A tryptophan on a loop is the landmark of this site on the DUF6265 family protein from Fulvivirga. It shares the surface with phenylalanines, lysines and small polar residues, and facing them is a helical minibinder of 85 residues.

Target sequence: MKATNSIGTIMAAAISFFLINPVSAQEKEFNIDNYQWLVGHWIGDGFGGVSEELWAPPVDGVMMGMYRNVQNGKVSFYELINLSKEGMRLKHFKSDLVAWEDKEEMVKFELLDFDDNTLVFDALKIYKVDIDNIKMELRLNNKGEIKIETFQFARQK

Starting binder: SGFVEGLSDEEKQELAAIFQEMLPIAEKLVDKVLKKLRPELRMQIAIIEASLSNFREGGPADLQEIRERMEDLIESLIEALEDSR

A model of the two together, with the target as the first chain:
């Protein structure tokens, strides 16, 4: 019979589990409330035009935002944006509110890293420079070449 | 030096009108043929459309810059067609 081997194995596994688990429990946790510095009205540059963002306070773990791009006084497109622990989700619209994406489709940026002043996604970075100034960097694929679009936003009011 | 610089005001407006006619065709190619969500291509089209609207109304938009954006769009569409097989 092999019953004695089972007891020794269980004890060794239990000890290893406790020693490993305390170390791994130190991972940082995302909290949307730490990013309320993004709330407000922002005007900046981008794509050779004027960029505008408006962000509402978090509700149920989600911040909702709007983006508007203006080229020489004409709206080129809008975005409607959700930001949460799962990343950024958004849809684009023509100036007449006809969406670019189909009903079930959206653009997704996956959250990769964060600290108190920075959100890092797979194709976007957002930095708080100070309470009235943020910077964004958007990674674009243009003809097989990676380009970085940089936005300097100033708080309005 | 530049092609646009050598055009008369009337020729510039004709070129802008031709670019304006090309944008719905580019949108149709993106939506019907490429069959993938291409927000970067849609963005290029939207930016050109807004700038063309300003230029055709007599606004300060730069037709040379618009032409350069049209060239970039055409190159991006060709690349997208090659990638989609």
């Amino acid at each position: 019979m092999k019953a004695t081997n089972s007891i020794g194995t269980i004890m060794a596994a239990a000890i290893s589990f406790f020693l490993i688990n305390p170390v791994s429990a130190q991972e940082k946790e995302f909290n949307i409330d730490n990013y309320q510095w993004l709330v407000g009205h922002w005007i900046g540059d981008g794509f050779g035009g004027v960029s505008e963002e408006l962000w509402a306070p978090p509700v149920d773990g989600v911040m909702m935002g709007m983006y508007r791009n203006v080229q020489n006084g004409k709206v080129s497109f809008y975005e409607l944006i959700n930001l949460s622990k799962e990343g950024m989700r958004l849809k684009h619209f023509k100036s007449d509110l006809v969406a670019w994406e189909d009903k079930e489709e959206m653009v997704k940026f996956e959250l990769l890293d964060f600290d108190d002043n920075t959100l890092v996604f797979d194709a976007l970075k957002i930095y708080k420079v100070d309470i009235d100034n943020i910077k964004m960097e958007l990674r674009l694929n243009n003809k097989g070449e990676i380009k970085i679009e940089t936005f300097q936003f100033a708080r309005q009011k | 030096s530049g092609f646009v610089e050598g055009l008369s005001d009337e020729e510039k407006q004709e070129l802008a009108a031709i670019f304006q006619e090309m944008l719905p065709i580019a949108e149709k190619l993106v939506d019907k043929v490429l069959k993938k969500l291409r927000p970067e291509l849609r963005m290029q089209i939207a930016i050109i459309e807004a700038s063309l609207s300003n230029f055709r109304e007599g606004g300060p938009a730069d037709l040379q810059e618009i032409r350069e954006r049209m060239e970039d769009l055409i190159e991006s569409l060709i690349e997208a067609l090659e990638d989609s097989r």

The structures and binding effects described here, however plausible, are computed rather than measured. Each variant is made from the current lead, which at first is the starting binder.

## L37A

Binder L37, in helix 3, rests against target E101. What does L37A do to binding?

Result: Predicted binding is essentially unaltered, and the lead stands. Alanine still reaches E101, which suggests that the rest of the leucine adds little.

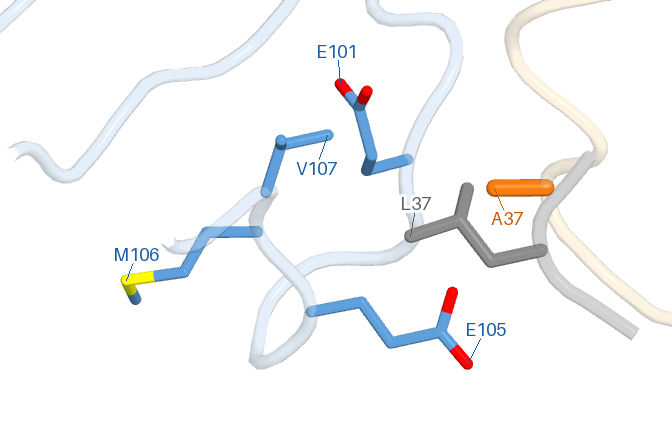
L37A beside target E101, E105, M106 and V107, with the old side chain gray, the new one orange and target residues blue. Dashes in these pictures mark polar contacts in a single prediction; some don't hold up in repeat predictions, and the text doesn't count them.

## M43W and I47S

In helix 3, M43 nestles against target F47, F77 and W100, while I47 meets target F47 and Q71. What is the outcome of M43W with I47S?

Result: Severely impaired binding is predicted, and both substitutions are dropped. The binder no longer docks reliably. Tryptophan may crowd the aromatic patch, or serine may leave it poorly covered.

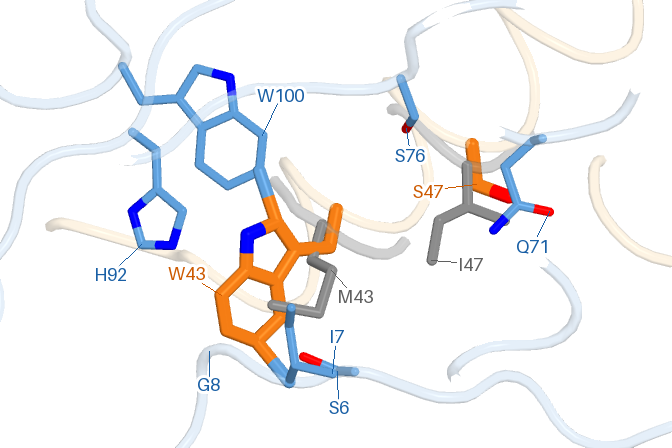
M43W and I47S, with target residues including Q71, S76, H92 and W100.

## M43P

M43P alone replaces the methionine that touches those aromatic rings. If built, would this variant beat the current lead?

Result: Probably not; it is predicted to fall far short. No convincing bound arrangement emerges. Proline lacks methionine's reach and a backbone NH, so it may damage both the packing and the helix.

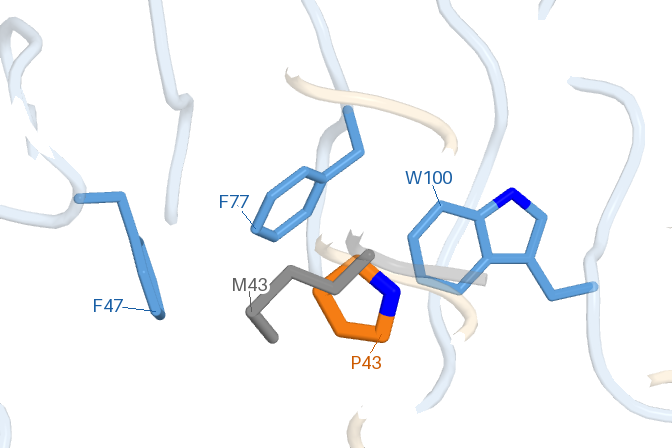
M43P with target F47, F77 and W100.

## E57R

Binder E57, in helix 3, forms a salt bridge with target K74. Does E57R make the binder less sticky?

Result: Yes, it is modelled as less sticky, so glutamate stays. Arginine puts a positive charge beside K74, and binder S53 loses touch with that lysine. Attraction has probably become repulsion.

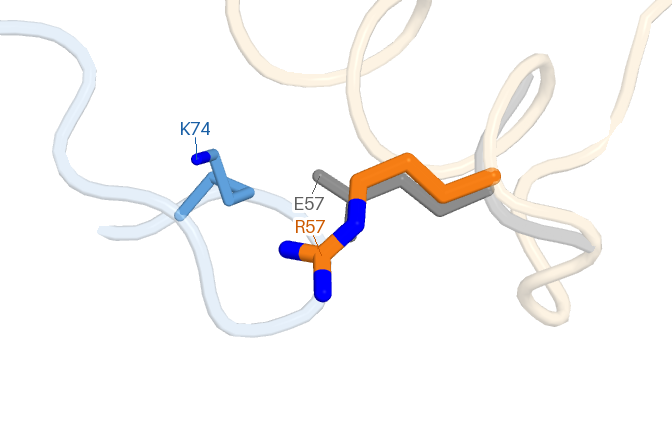
E57R beside target K74.

## S53T

A helical turn away, binder S53 leans on target K74. Is there any binding penalty from S53T?

Result: None is predicted, and no bonus either, so serine remains. Threonine keeps the contact, apparently gaining nothing from its extra methyl group.

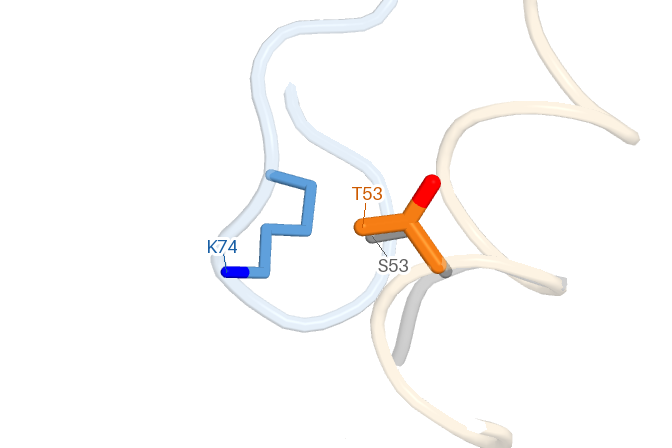
S53T beside target K74.

## A50L and E57K

Binder A50, in helix 3, sits against target Q71, K74 and S76, and binder E57 pairs with K74. Should we expect A50L with E57K to boost binding?

Result: No, expect a steep decline. The variant has no dependable placement and is set aside. Leucine may be too bulky and lysine may repel K74, but their effects cannot be separated.

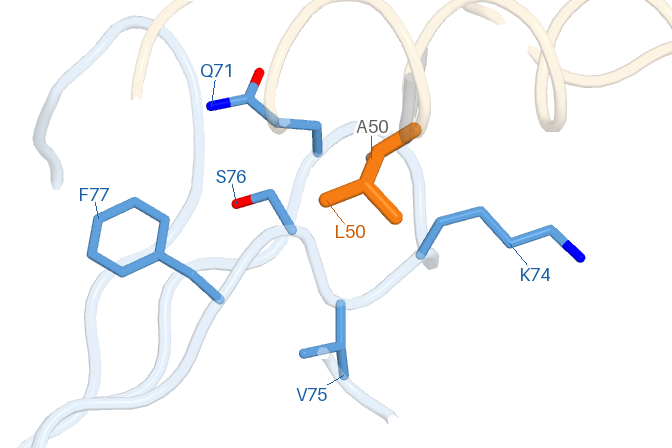
A50L overlaid on the earlier design's pose, with target Q71, K74, V75, S76 and F77.

## S51Y

Binder S51, in helix 3, only grazes target Q71 and N72. How does S51Y affect binding?

Result: Predicted binding suffers badly, and serine stays. Where the binder sits becomes uncertain. A light contact need not mean spare room, and the tyrosine ring probably does not fit.

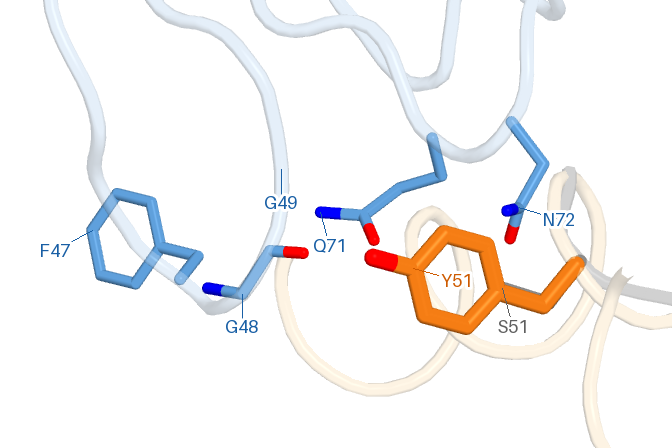
S51Y overlaid on the earlier design's pose, with target F47, G48, G49, Q71 and N72.

## E27P and E75M

Binder E27, in helix 2, makes a salt bridge with target K94. In helix 4, E75 lies along target K143 and pairs with its charge. What comes of E27P with E75M?

Result: Greatly impaired binding is predicted, and neither is kept. No trustworthy complex is found. Either missing charge could be responsible, as could a proline distorting helix 2.

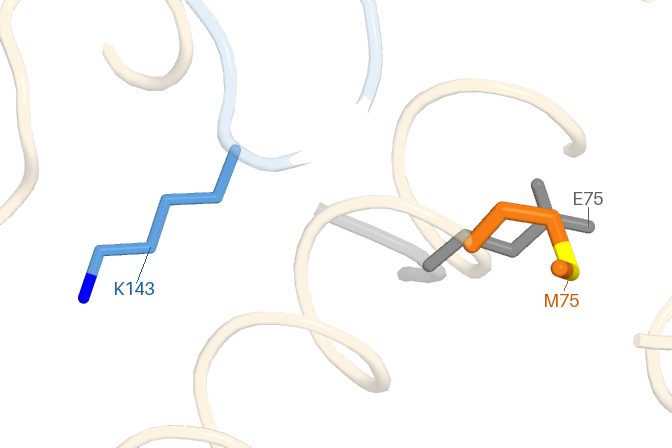
E75M beside target K143.

## P39A and A46G

In helix 3, P39 touches target V107, and A46 touches target S76 and F77. Would a variant with P39A and A46G outbind the current lead?

Result: Probably not; it is computed to trail by a wide margin, with no settled position on the target. Glycine may loosen the helix and leave a gap, or the proline may help shape the early part of helix 3.

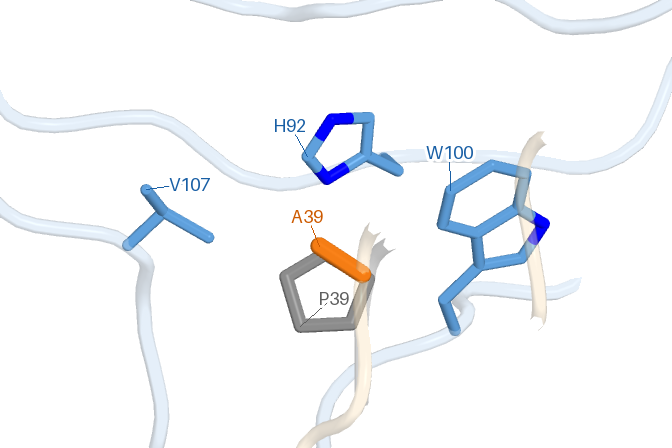
P39A with target H92, W100 and V107.

## S53N and N54K

Binder S53 contacts target K74, while its neighbour N54 rests on target N72 and hydrogen-bonds to its backbone. Do S53N and N54K loosen the binder's grip?

Result: Yes, the predicted grip weakens, and both are discarded. N53 makes no lasting contact, and K54 touches N72 and K74 without the hydrogen bond. Either loss could matter, as could placing lysine beside lysine.

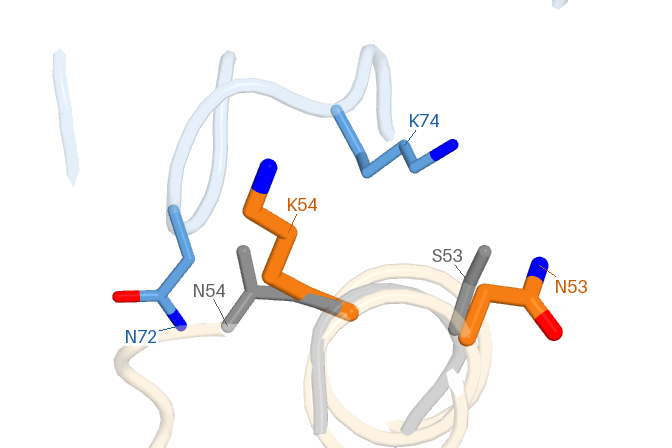
S53N and N54K with target N72 and K74.

## D72M

Binder D72, in helix 4, forms a salt bridge with target K143. Does D72M carry a binding penalty?

Result: Yes, a penalty is predicted, so aspartate stays. Methionine merely brushes target N142, and binder P39 parts from target V107. The missing charge pair is the likeliest cause.

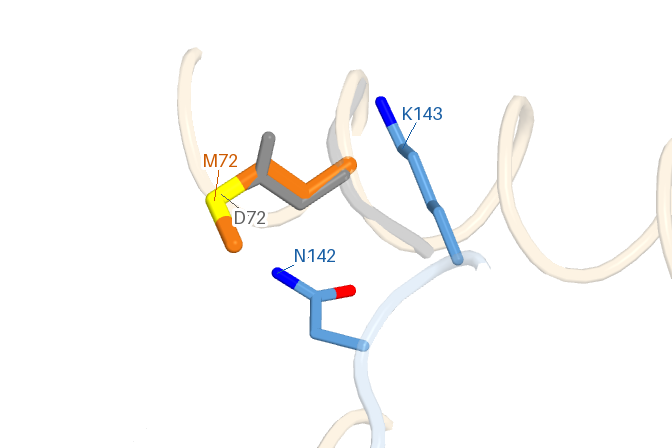
D72M with target N142 and K143.

## E57K and D72N

Binder E57 and D72 pair with target K74 and K143, respectively. Should E57K with D72N strengthen binding?

Result: No, expect a decline; the lead is unchanged. K57 sits near the like-charged K74, which loses its contact with binder S53. Binder N72 still touches K143 and hydrogen-bonds to it. Elsewhere, binder A46 reaches target W100, and binder S76 bonds to the K143 backbone. These gains apparently cannot replace the salt bridges.

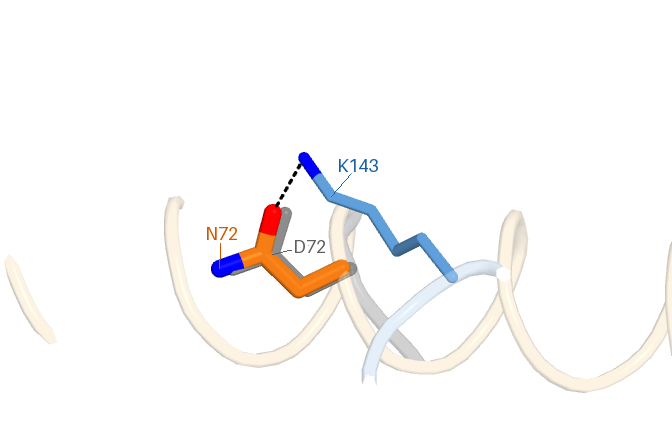
D72N beside target K143.

## E79Y

Binder E79, in helix 4, touches target K143 and hydrogen-bonds to the backbone of target G144. What effect does E79Y have?

Result: Predicted binding improves, and this variant becomes the current lead. Tyrosine gives up the hydrogen bond but lies against both K143 and G144. A flat ring plausibly suits a surface made of lysine's hydrocarbon stem and glycine's exposed backbone.

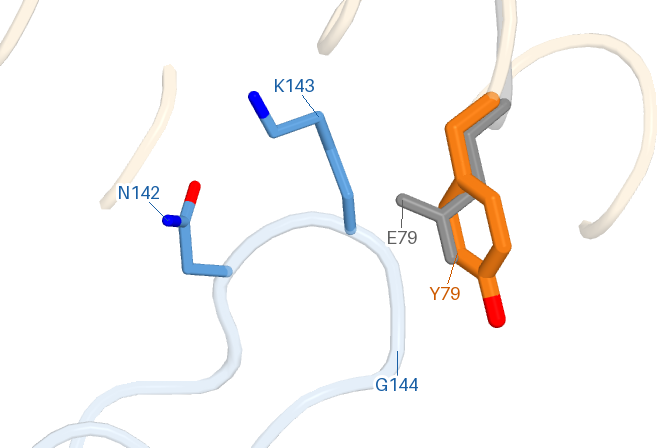
E79Y with target N142, K143 and G144.

## E27M

Back in helix 2, E27 pairs with target K94. What is the binding outcome of E27M?

Result: Sharply impaired binding is predicted, and glutamate stays. Methionine finds no stable partner, and binder L37 loses target E101. The salt bridge may anchor this side of the interface, since even a helix-friendly replacement is costly.

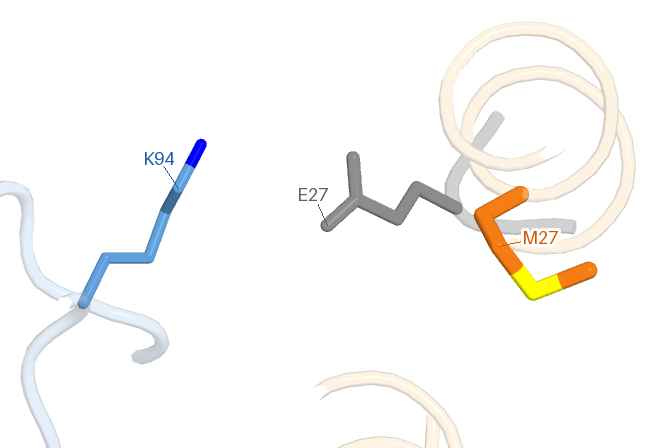
E27M beside target K94.

## I47F

Binder I47 lies against target F47 and Q71. Would an I47F variant beat the current lead?

Result: Most likely, yes. It is predicted to bind better and takes over as lead. The ring keeps those contacts and adds target S76 and F77, while binder S51 gains a hydrogen bond to target N72. Phenylalanine seems to fill space that isoleucine leaves empty.

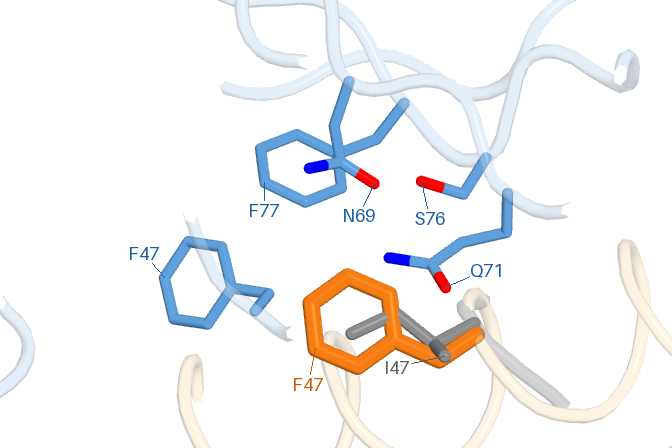
Binder I47F with target F47, N69, Q71, S76 and F77.

## R42E

Binder R42, in helix 3, rests on target W100. Is the binder less sticky with R42E?

Result: No, it is modelled as about equally sticky, and arginine is retained. Glutamate also rests on W100, while binder K35 gains contact and a salt bridge with target E105. Packing may matter more than charge here, or the new pairing may offset a loss.

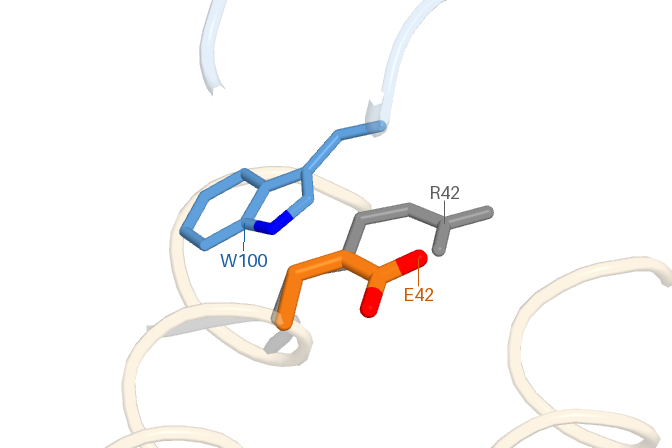
R42E beside target W100.

## L37H and E40Q

In helix 3, L37 touches target E101, and E40 touches target L140 and N141. Is there any cost to L37H with E40Q?

Result: None; the prediction is a bonus, and both join the lead. H37 has no persistent contact, while Q40 hydrogen-bonds to target N142. Binder K35 pairs with target E105, and binder R69 bonds to target Q71. The neutral amide may suit this polar spot, but neither substitution is tested alone.

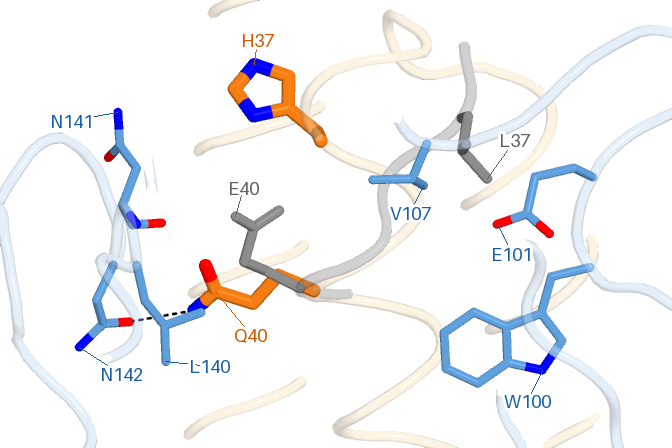
L37H and E40Q with target W100, E101, V107, L140, N141 and N142.

## N54K

Binder N54 sits against target N72, hydrogen-bonded to its backbone. Should we expect a boost from N54K alone?

Result: No, expect a decline, so asparagine stays. Lysine touches target N72 and K74 but lacks the hydrogen bond. Binder E75 gains packing against target K143, while binder E27, S53 and A61 lose target K94, K74 and N72, respectively. The lost bond and added positive charge may shift the whole binder.

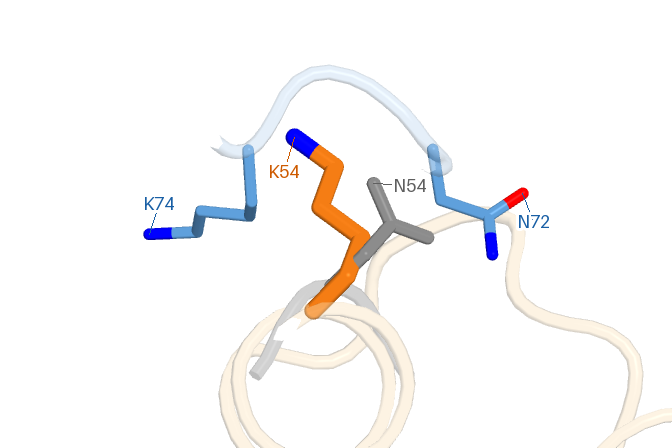
N54K with target N72 and K74.

## What this target wants

The best design carries L37H, E40Q, I47F and E79Y. It is predicted to bind far better than the starting binder, with a confidently modelled interface.

Final binder: SGFVEGLSDEEKQELAAIFQEMLPIAEKLVDKVLKKHRPQLRMQIAFIEASLSNFREGGPADLQEIRERMEDLIESLIYALEDSR

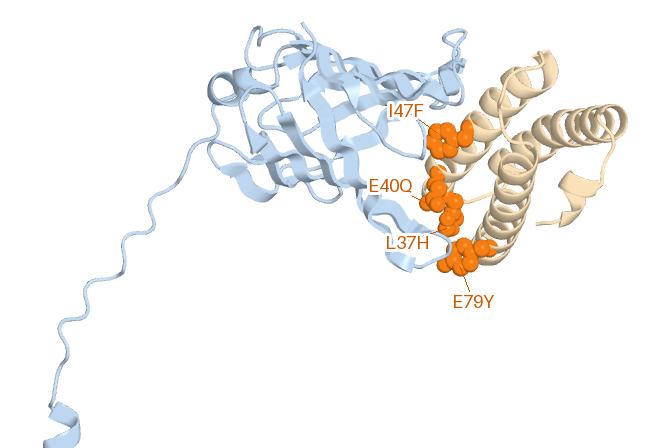
The final complex, with the target pale blue, the binder pale orange and the side chains that differ from the start as orange spheres.

The predictions favor a closely fitted hydrophobic centre on helix 3, with binder M43 and F47 covering the patch around target F47, F77 and W100. On helix 4, they favor tyrosine at position 79, against target K143 and G144.

Around that centre, they favor acidic side chains facing the target's lysines: binder E27 for K94, E57 for K74, and D72 for K143, probably helped by E75. Binder N54 supplies a hydrogen bond to the target backbone, and H37 and Q40 are favored as a pair. Positions 37, 42 and 53 each tolerate the single substitution tried there.

The predictions argue against removing those salt bridges, putting positive charge at binder position 54 or 57, or placing proline at 43 or a bulky ring at 51. Keeping alanine at 46 and 50 also looks prudent, though that evidence comes only from paired substitutions.